The target is a hemerythrin family protein from Desulfuromonadia: MALISWSDSLSVKVKQFDDQHKKLVDMVNQLFDAMKAGKGNQVMGDILKSLIQYTQTHFAAEERIMKQYGYPDFEAHKKEHNALVMQVLDLQKQFQEGKAVLTQNVMTFLRDWLSKHIQGDDKKYGVYLNGKGVS

The starting antibody Fv, numbered sequentially along each chain, is: VH: EVQLVESGGVLVKPGGSLKLSCAASGFTFSNYQMSWVRQTPEKRLEWVATISASGSQTYYTDDVKGRFTVSRDNARNNLFLQMSHLRSEDTGIYYCSREIGISAIDFWGRGTTLTVSS VL: DIQMTQSPTSLSVSVGETVTITCRISENTIGLLAWYQQKEGKSPQLLVYAAGRLADGVPSRFSGSGSGTQYSLKINSLQSEDFGNYYCQHSYGFQLTFGGGTKVEIK

Predicted structure:
């Protein structure tokens, strides 16, 4: 059973970013599956690292297009991206140091972190970009 | 106390091969992504290679692809760099490096010096 | 490929002066940028990571700032032990890129 099931409620109506969001959902689900299967710390650490690195790439792509089209809430959205990245970096550092274990609460945090950002903040830029002819 | 101790750097002729080693201690080696970074005689720092914590993913700077192979032995806490077809521009101090987060190196070894010269 | 421009290439300064070193990257990314100090004959040491977080044990006279394409390292009231080489480093995707370095030396 997947931690996050993709549905049209997660679509931002911009194909590039729907595809990238599906990739992020897949990575969170991979981490959840590794936790449930009792995989070793190094395997889970690698999946978490890949998730964070892809998040960096994804957020940069969103910020680039928001800046390109003059999205009015760009600065607020960028601030949210920075906060989210810092939260997962803190988790990764604790995991590397042996001070954190992947638990249901951590996975719930990651699920909520991703789905709420997409459904809230990212949908707003989707509406704006659709108004500029981007889909 | 975190320690990274490199070895194996020597004088090698162009076209030669060499394997560098790094012994790690004082931390859970298998939890960390590790890198090799070299410093040229001109004091420039150049990333060479990175290997994921499990060893399943490796990444290389373009000019060493096909010539260098990074590997690790998590049971023995060792990082390795196998080098072949060495060139004079590979000359430098090679640092074993521990990565934190997605971008930073929080511990550097003392370095081992490779000289590629006729 | 991410291009990095670190400036200046060298500085002559006196103890007590404030120093600013700049690093520019060619793409606007969620760039997590680090700063390193290397003293003569020693390995580099981490000063700042994630653009503005001080590494453990680094004096508060060091600070990092910046986002997007431009980042700075500031040394307030430079001390005699602060002379050496400074490097910025950016990570994007799976690649690490270093700046060309800044030599900070006594006037």
């Amino acid at each position: 059973m997947a931690l996050i099931s993709w549905s049209d409620s997660l679509s931002v109506k911009v194909k590039q970013f729907d595809d990238q969001h599906k990739k992020l959902v897949d990575m969170v689900n991979q981490l959840f599956d590794a936790m449930k299967a009792g995989k070793g710390n190094q395997v889970m650490g690698d999946i978490l690292k890949s998730l964070i690195q892809y998040t960096q790439t994804h957020f940069a792509a969103e910020e680039r297009i928001m800046k390109q089209y003059g999205y009015p809430d760009f600065e607020a959205h960028k601030k949210e991206h920075n906060a989210l990245v810092m939260q997962v970096l803190d988790l990764q550092k604790q995991f590397q140091e042996g001070k954190a274990v992947l638990t249901q609460n951590v996975m719930t945090f990651l699920r909520d972190w991703l789905s709420k950002h997409i459904q809230g903040d990212d949908k707003k830029y989707g509406v704006y970009l659709n108004g500029k002819g981007v889909s | 106390e975190v320690q990274l101790v490199e070895s194996g750097g020597v004088l090698v002729k162009p076209g030669g091969s060499l394997k560098l080693s790094c012994a790690a201690s004082g931390f859970t080696f298998s939890n960390y992504q590790m890198s090799w970074v070299r410093q040229t005689p001109e004091k420039r720092l150049e990333w060479v290679a990175t290997i994921s914590a499990s060893g399943s993913q490796t990444y290389y700077t373009d000019d060493v692809k096909g010539r260098f192979t990074v590997s690790r032995d998590n049971a023995r806490n060792n990082l390795f760099l196998q080098m072949s077809h060495l060139r004079s521009e590979d000359t430098g101090i090679y640092y074993c490096s521990r990565e934190i987060g997605i971008s930073a190196i929080d511990f550097w070894g003392r370095g081992t010096t490779l000289t590629v010269s006729s | 490929d991410i291009q990095m421009t670190q400036s200046p290439t060298s500085l002559s300064v006196s103890v007590g002066e404030t120093v600013t070193i700049t690093c520019r990257i060619s793409e606007n990314t969620i760039g997590l940028l680090a700063w390193y100090q290397q003293k003569e004959g020693k390995s580099p040491q981490l000063l700042v990571y994630a653009a503005g977080r001080l590494a453990d044990g680094v004096p508060s006279r060091f600070s990092g700032s910046g986002s997007g394409t431009q980042y700075s390292l500031k040394i307030n009231s430079l001390q005699s032990e602060d002379f050496g080489n400074y490097y910025c480093q950016h990570s994007y995707g799976f690649q690490l890129t270093f700046g060309g370095g800044t030599k900070v030396e006594i006037k």

All structures here are computed, so every effect on binding is a prediction rather than a measurement.

The first variant combines light-chain R53N, Y92W and G93R. Originally, Arg53 touches target Met86 and forms a salt bridge with Asp90, Tyr92 rests against target Gln56, and the Gly93 backbone hydrogen-bonds to target Gln53. These replacements may render the binder far less potent at binding than the starting design, which remains the running best. No reliable complex emerges, and the lost charge pair is only one possible cause.

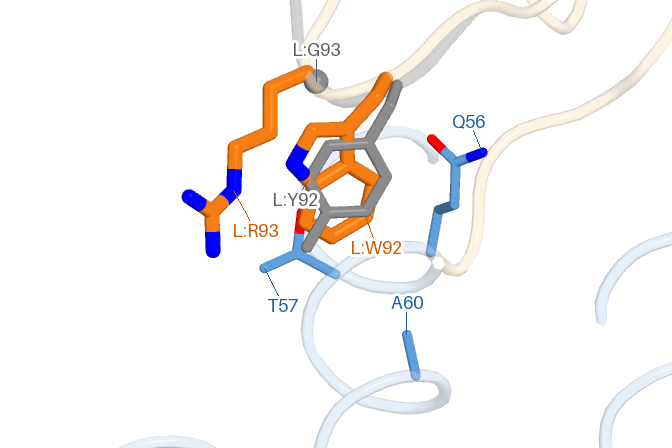
Light-chain G93R and Y92W are laid onto the earlier pose, with old side chains gray, new ones orange, and target Gln56, Thr57 and Ala60 blue. Only one of the repeated predictions is pictured each time, with dashes for its possible hydrogen bonds; some don't hold up in repeat predictions, and the text doesn't count them.

Heavy-chain Y32S and S56Y replace a tyrosine lying against target Gln96 and a serine grazing target Asp46. Calculations indicate that the pair disfavors complex formation. Ser32 only brushes Gln96, and Tyr56 finds no steady partner. Despite new contacts with target Ser50 and Lys93, heavy-chain Asn31 loses its hydrogen bond to Gln96, and heavy-chain Glu99 and Gly101 lose their bonds to target Lys49. The ring at position 32 may support this network.

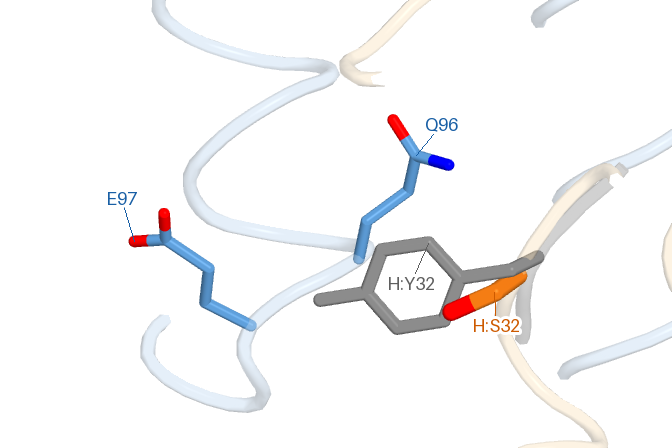
Heavy-chain Y32S is shown with target Gln96 and Glu97.

Heavy-chain S54N and G101S alter a serine that touches target Gln42 and hydrogen-bonds to Asp46, and a glycine whose backbone bonds to target Lys49. Introducing them sharply lowers predicted affinity. The binder has no dependable placement, and the two effects cannot be separated.

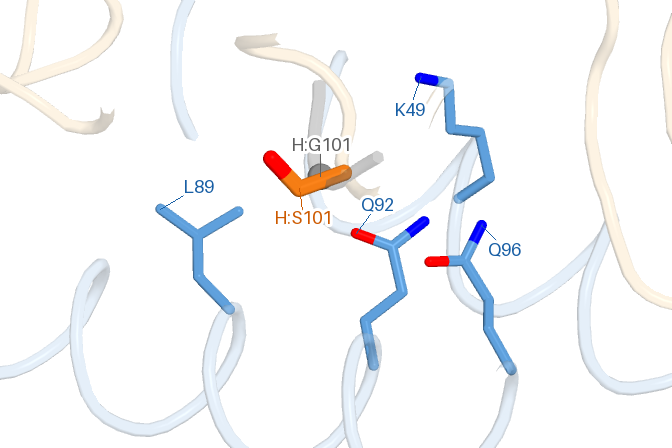
Heavy-chain G101S appears among target Lys49, Leu89, Gln92 and Gln96.

Heavy-chain Y32N with light-chain R53H and Y92I changes the residues meeting target Gln96, Met86 and Asp90, and Gln56. This variant's predicted affinity is much lower than that of the running best. Its geometry is uncertain, but removing both tyrosine rings and a dependable positive charge could cost packing and electrostatic attraction.

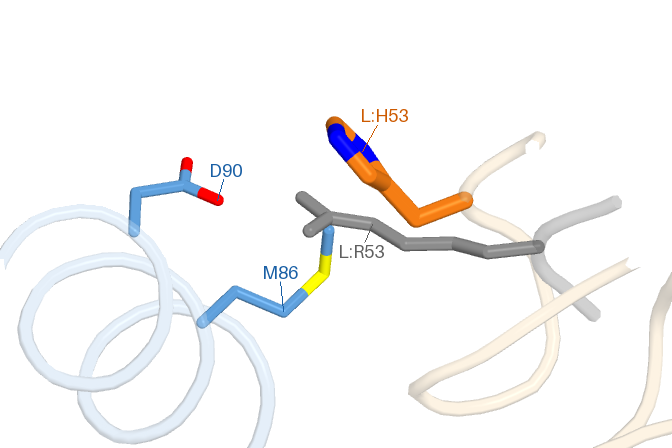
Light-chain R53H is shown with target Met86 and Asp90.

Heavy-chain I100V and G101E come with light-chain Y92T. The old residues respectively graze target Gln96, hydrogen-bond to Lys49 and lean on Gln56. The combination may make the binder far less potent at binding than the running best. No convincing interface is available to explain why.

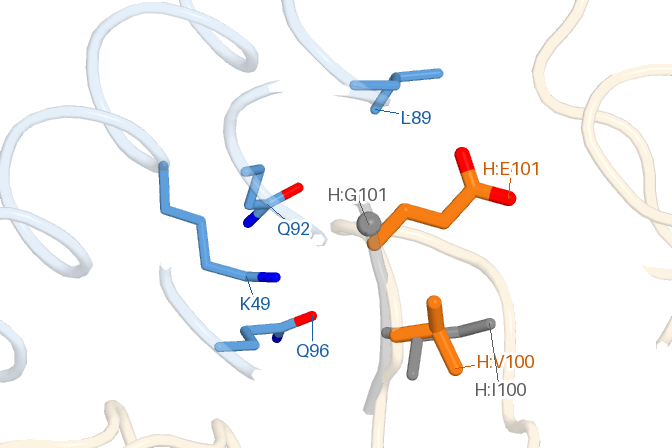
Heavy-chain G101E and I100V appear with target Lys49, Leu89, Gln92 and Gln96.

Light-chain I30L, L32W and Y92W all change residues touching target Gln56. Ile30 also meets target Phe59 and Val85, while Leu32 skims Val85 and Leu89. Calculations indicate that the set strongly disfavors complex formation. The bulky tryptophans might crowd this surface, though no trustworthy structure confirms it.

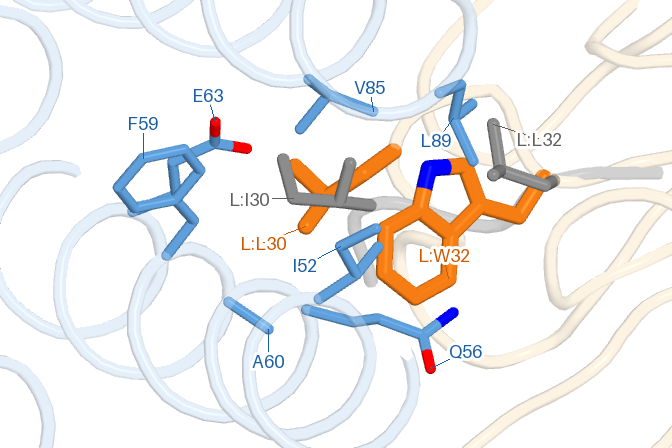
Light-chain I30L and L32W appear with target Gln56, Phe59, Val85 and Leu89.

Light-chain I30G alone removes the side chain lying against target Gln56, Phe59 and Val85. Introducing it lowers predicted affinity. The Gly30 backbone bonds to Gln56, and light-chain Asn28 and Ser67 gain hydrogen bonds to target Arg64 and Lys78. These polar contacts, which must compete with water, apparently cannot repay the lost hydrophobic packing.

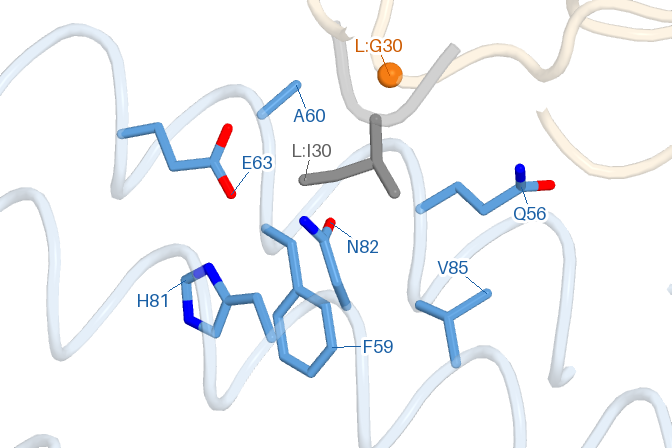
Light-chain I30G is shown with target Gln56, Phe59, Ala60 and Val85.

Heavy-chain E99D and I102V with light-chain L32V shorten each side chain by a carbon. Glu99 pairs with target Lys49, Ile102 nestles against target Lys49, Ile52, Gln53 and Gln56, and Leu32 makes only glancing contacts. The variant's computed affinity is far below that of the running best. No clear binding mode emerges, perhaps because the shorter groups cannot reach their partners.

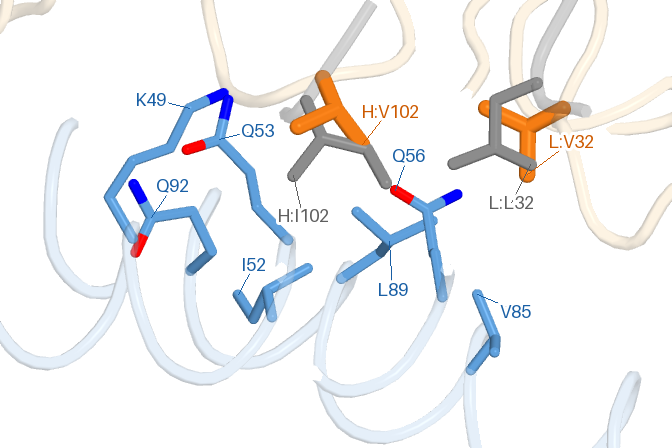
Heavy-chain I102V and light-chain L32V appear with target Lys49, Ile52, Gln53, Gln56 and Leu89.

Heavy-chain N31K replaces an asparagine that rests on target Gln96 and hydrogen-bonds to its backbone. It may leave the binder far less potent at binding. The complex cannot be placed with confidence, but a long, charged lysine plausibly fails to reproduce the compact amide's bond.

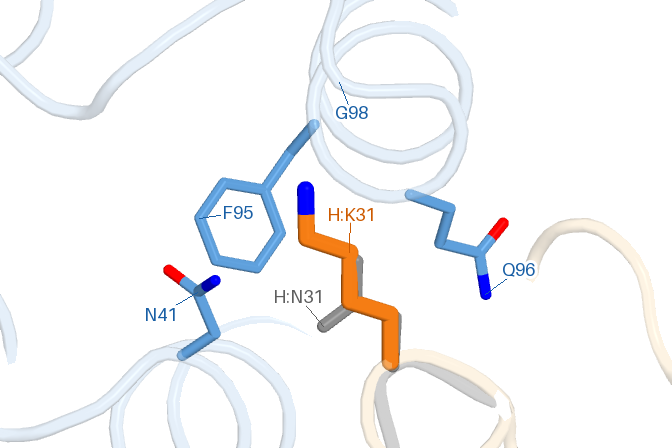
Heavy-chain N31K is shown with target Asn41, Phe95, Gln96 and Gly98.

Heavy-chain G101E now appears alone, at the glycine whose backbone bonds to target Lys49. Calculations indicate that it strongly disfavors complex formation, leaving no reliable pose. Although an acid near lysine looks attractive, this position may lack room for a side chain or need glycine's backbone flexibility.

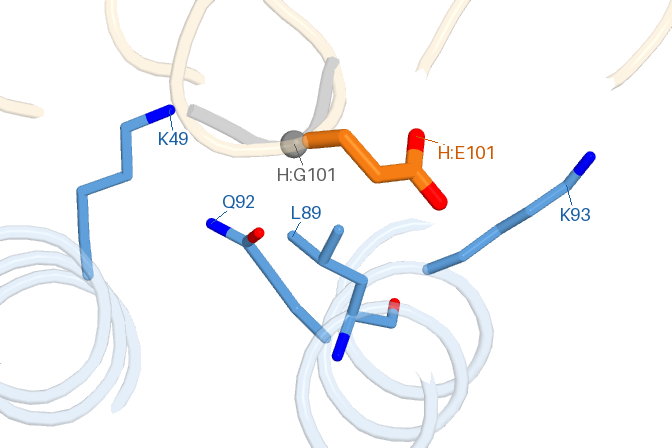
Heavy-chain G101E appears among target Lys49, Leu89, Gln92 and Lys93.

Heavy-chain S54G and G101D join light-chain T29N. The serine and glycine hydrogen-bond to target Asp46 and Lys49 respectively, and the threonine grazes target Ala60. Introducing these replacements greatly lowers predicted affinity. The interface is unresolved, though losing Gly101 is again a suspect, as is losing the serine hydroxyl.

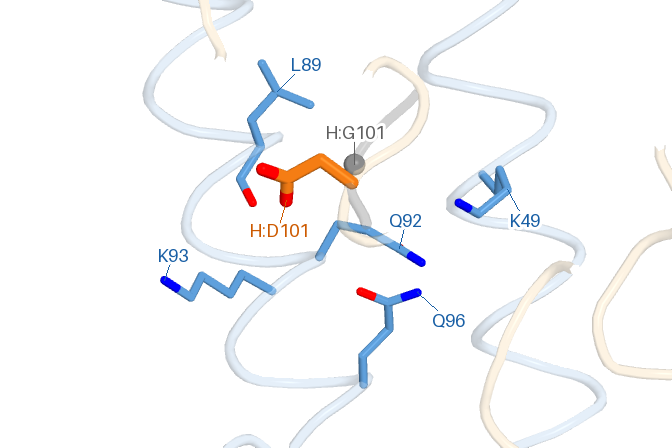
Heavy-chain G101D is shown with target Lys49, Leu89, Gln92, Lys93 and Gln96.

Heavy-chain A53Q lengthens a residue whose backbone bonds to target Asp46. This variant's predicted affinity is higher, and it becomes the running best. Gln53 keeps that bond and reaches target Gln42 and Gly45. Heavy-chain Gln33 gains a hydrogen bond to target Lys49 and heavy-chain Ile100 meets Lys93, while heavy-chain Glu99 and Gly101 lose their bonds to Lys49. Covering more of the helix probably helps outweigh those losses.

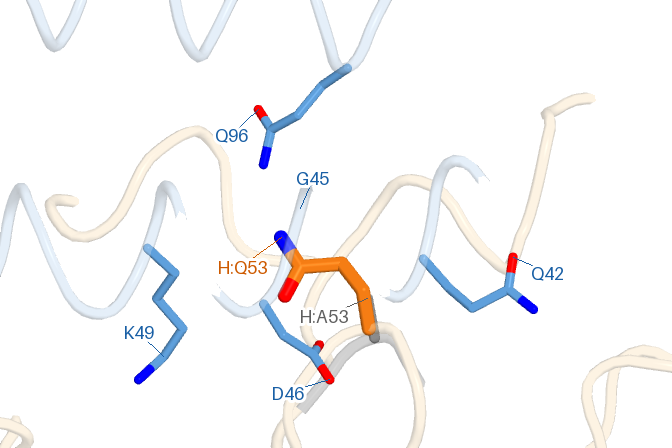
Heavy-chain A53Q appears with target Gln42, Gly45 and Asp46.

With A53Q carried forward, heavy-chain S56G removes a serine that now hydrogen-bonds to target Asp46. The binder is predicted to be about equally potent at binding, and the replacement is not kept. Gly56 only brushes Asp46, suggesting that the bond is dispensable while neighboring residues hold that carboxylate.

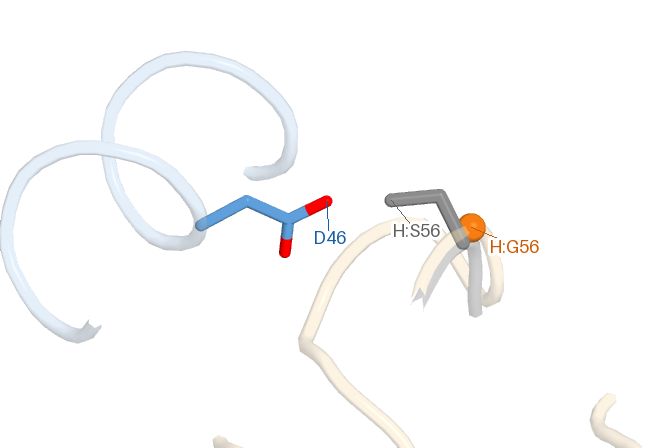
Heavy-chain S56G is shown beside target Asp46.

Heavy-chain Q33E and S52Y change residues that hydrogen-bond to target Lys49 and Asp46 respectively. Calculations indicate that the pair favors complex formation, and both enter the running best. Glu33 forms a salt bridge with Lys49 and a hydrogen bond to target Gln96, while Tyr52 lies across target Asp46, Lys49 and Ser50. Heavy-chain Glu99 regains its salt bridge and light-chain Leu32 meets target Val85, although heavy-chain Ile100 loses its packing against Lys93 and heavy-chain Gly101 loses a bond to Gln96. Charge pairing and aromatic packing may both contribute, but neither is tested alone.

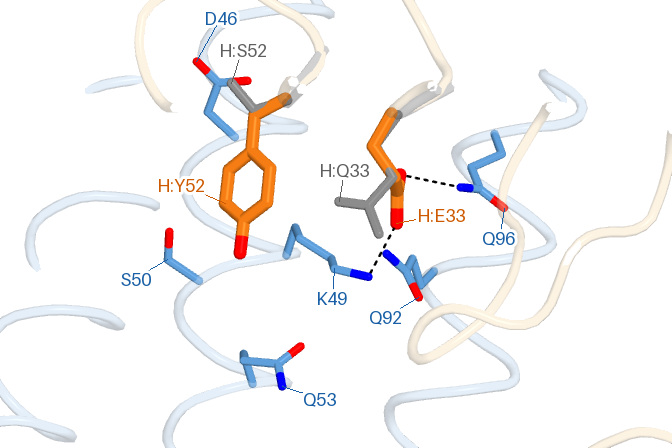
Heavy-chain S52Y and Q33E appear with target Asp46, Lys49, Ser50 and Gln96.

Heavy-chain Y52R and G101D come with light-chain I30F. They replace the newly packed tyrosine, a glycine grazing target Lys49, Leu89, Gln92 and Gln96, and an isoleucine now against target Gln56, Phe59 and Ala60. Introducing them sharply lowers predicted affinity, so none is kept. No credible pose results, as with every other replacement of Gly101, so the arginine and phenylalanine cannot be judged separately.

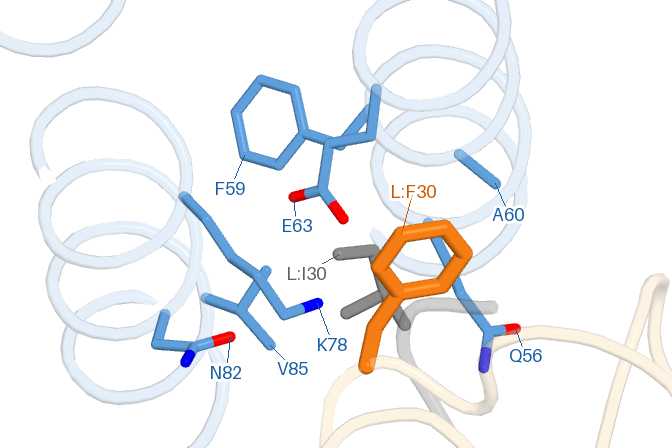
Light-chain I30F is laid onto the earlier pose beside target Gln56, Phe59, Ala60 and Val85.

Heavy-chain I100L accompanies light-chain I30L and S91N. Ile100 skims target Gln96, Ile30 rests on target Gln56, Phe59 and Ala60, and both light-chain residues bond to Gln56 through their backbones. The variant's predicted affinity is higher, making it the running best. Leu100 lies against target Lys93, Leu30 keeps the packing but loses the backbone bond, and Asn91 adds a hydrogen bond to target Gln53. Heavy-chain Gly101 and Ile102 and light-chain Asn28 gain bonds to target Gln96, Gln92 and Glu63 respectively, while light-chain Arg53 leaves Met86. Together, these modest changes may seat the loops better.

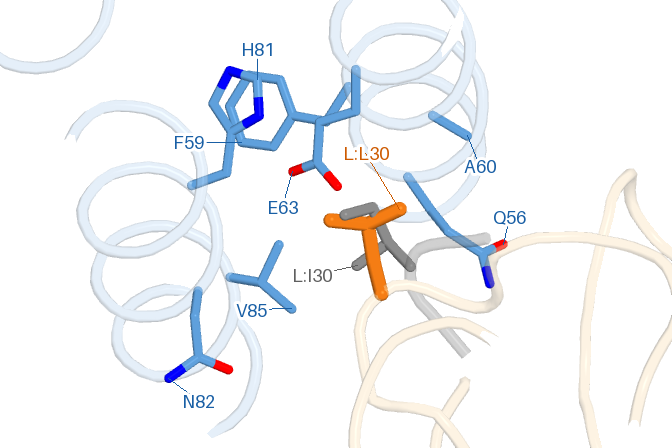
Light-chain I30L is shown with target Gln56, Phe59, Ala60 and Glu63.

The overall best carries heavy-chain Q33E, S52Y, A53Q and I100L with light-chain I30L and S91N, and is predicted to bind far better than the start: VH: EVQLVESGGVLVKPGGSLKLSCAASGFTFSNYEMSWVRQTPEKRLEWVATIYQSGSQTYYTDDVKGRFTVSRDNARNNLFLQMSHLRSEDTGIYYCSRELGISAIDFWGRGTTLTVSS VL: DIQMTQSPTSLSVSVGETVTITCRISENTLGLLAWYQQKEGKSPQLLVYAAGRLADGVPSRFSGSGSGTQYSLKINSLQSEDFGNYYCQHNYGFQLTFGGGTKVEIK

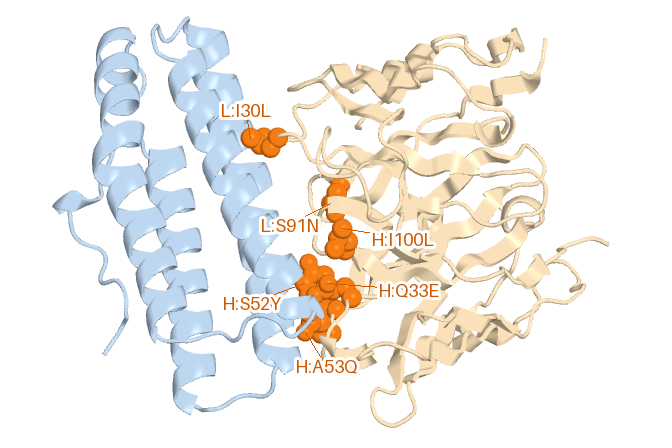
The final complex shows the target in pale blue and the binder in pale orange, with side chains that differ from the start as orange spheres.

On this largely helical surface, the predictions favor glutamates at heavy-chain 33 and 99 around target Lys49, with heavy-chain Tyr52, Gln53 and Ser54 supplying packing and hydrogen bonds around target Asp46. They favor heavy-chain Asn31 and Tyr32 against target Gln96, and aliphatic residues at heavy-chain 100 and 102 flanking Gly101. The preferred light-chain surface has leucine or isoleucine at 30 against target Phe59, an amide at 91 for target Gln53, and Glu27 and Arg53 opposite target Arg64 and Asp90.

The predictions argue against a side chain at heavy-chain 101, lysine at heavy-chain 31 and glycine at light-chain 30. They more tentatively discourage replacing heavy-chain Tyr32 or Ser54, or light-chain Arg53 or Tyr92, since those positions change only alongside others.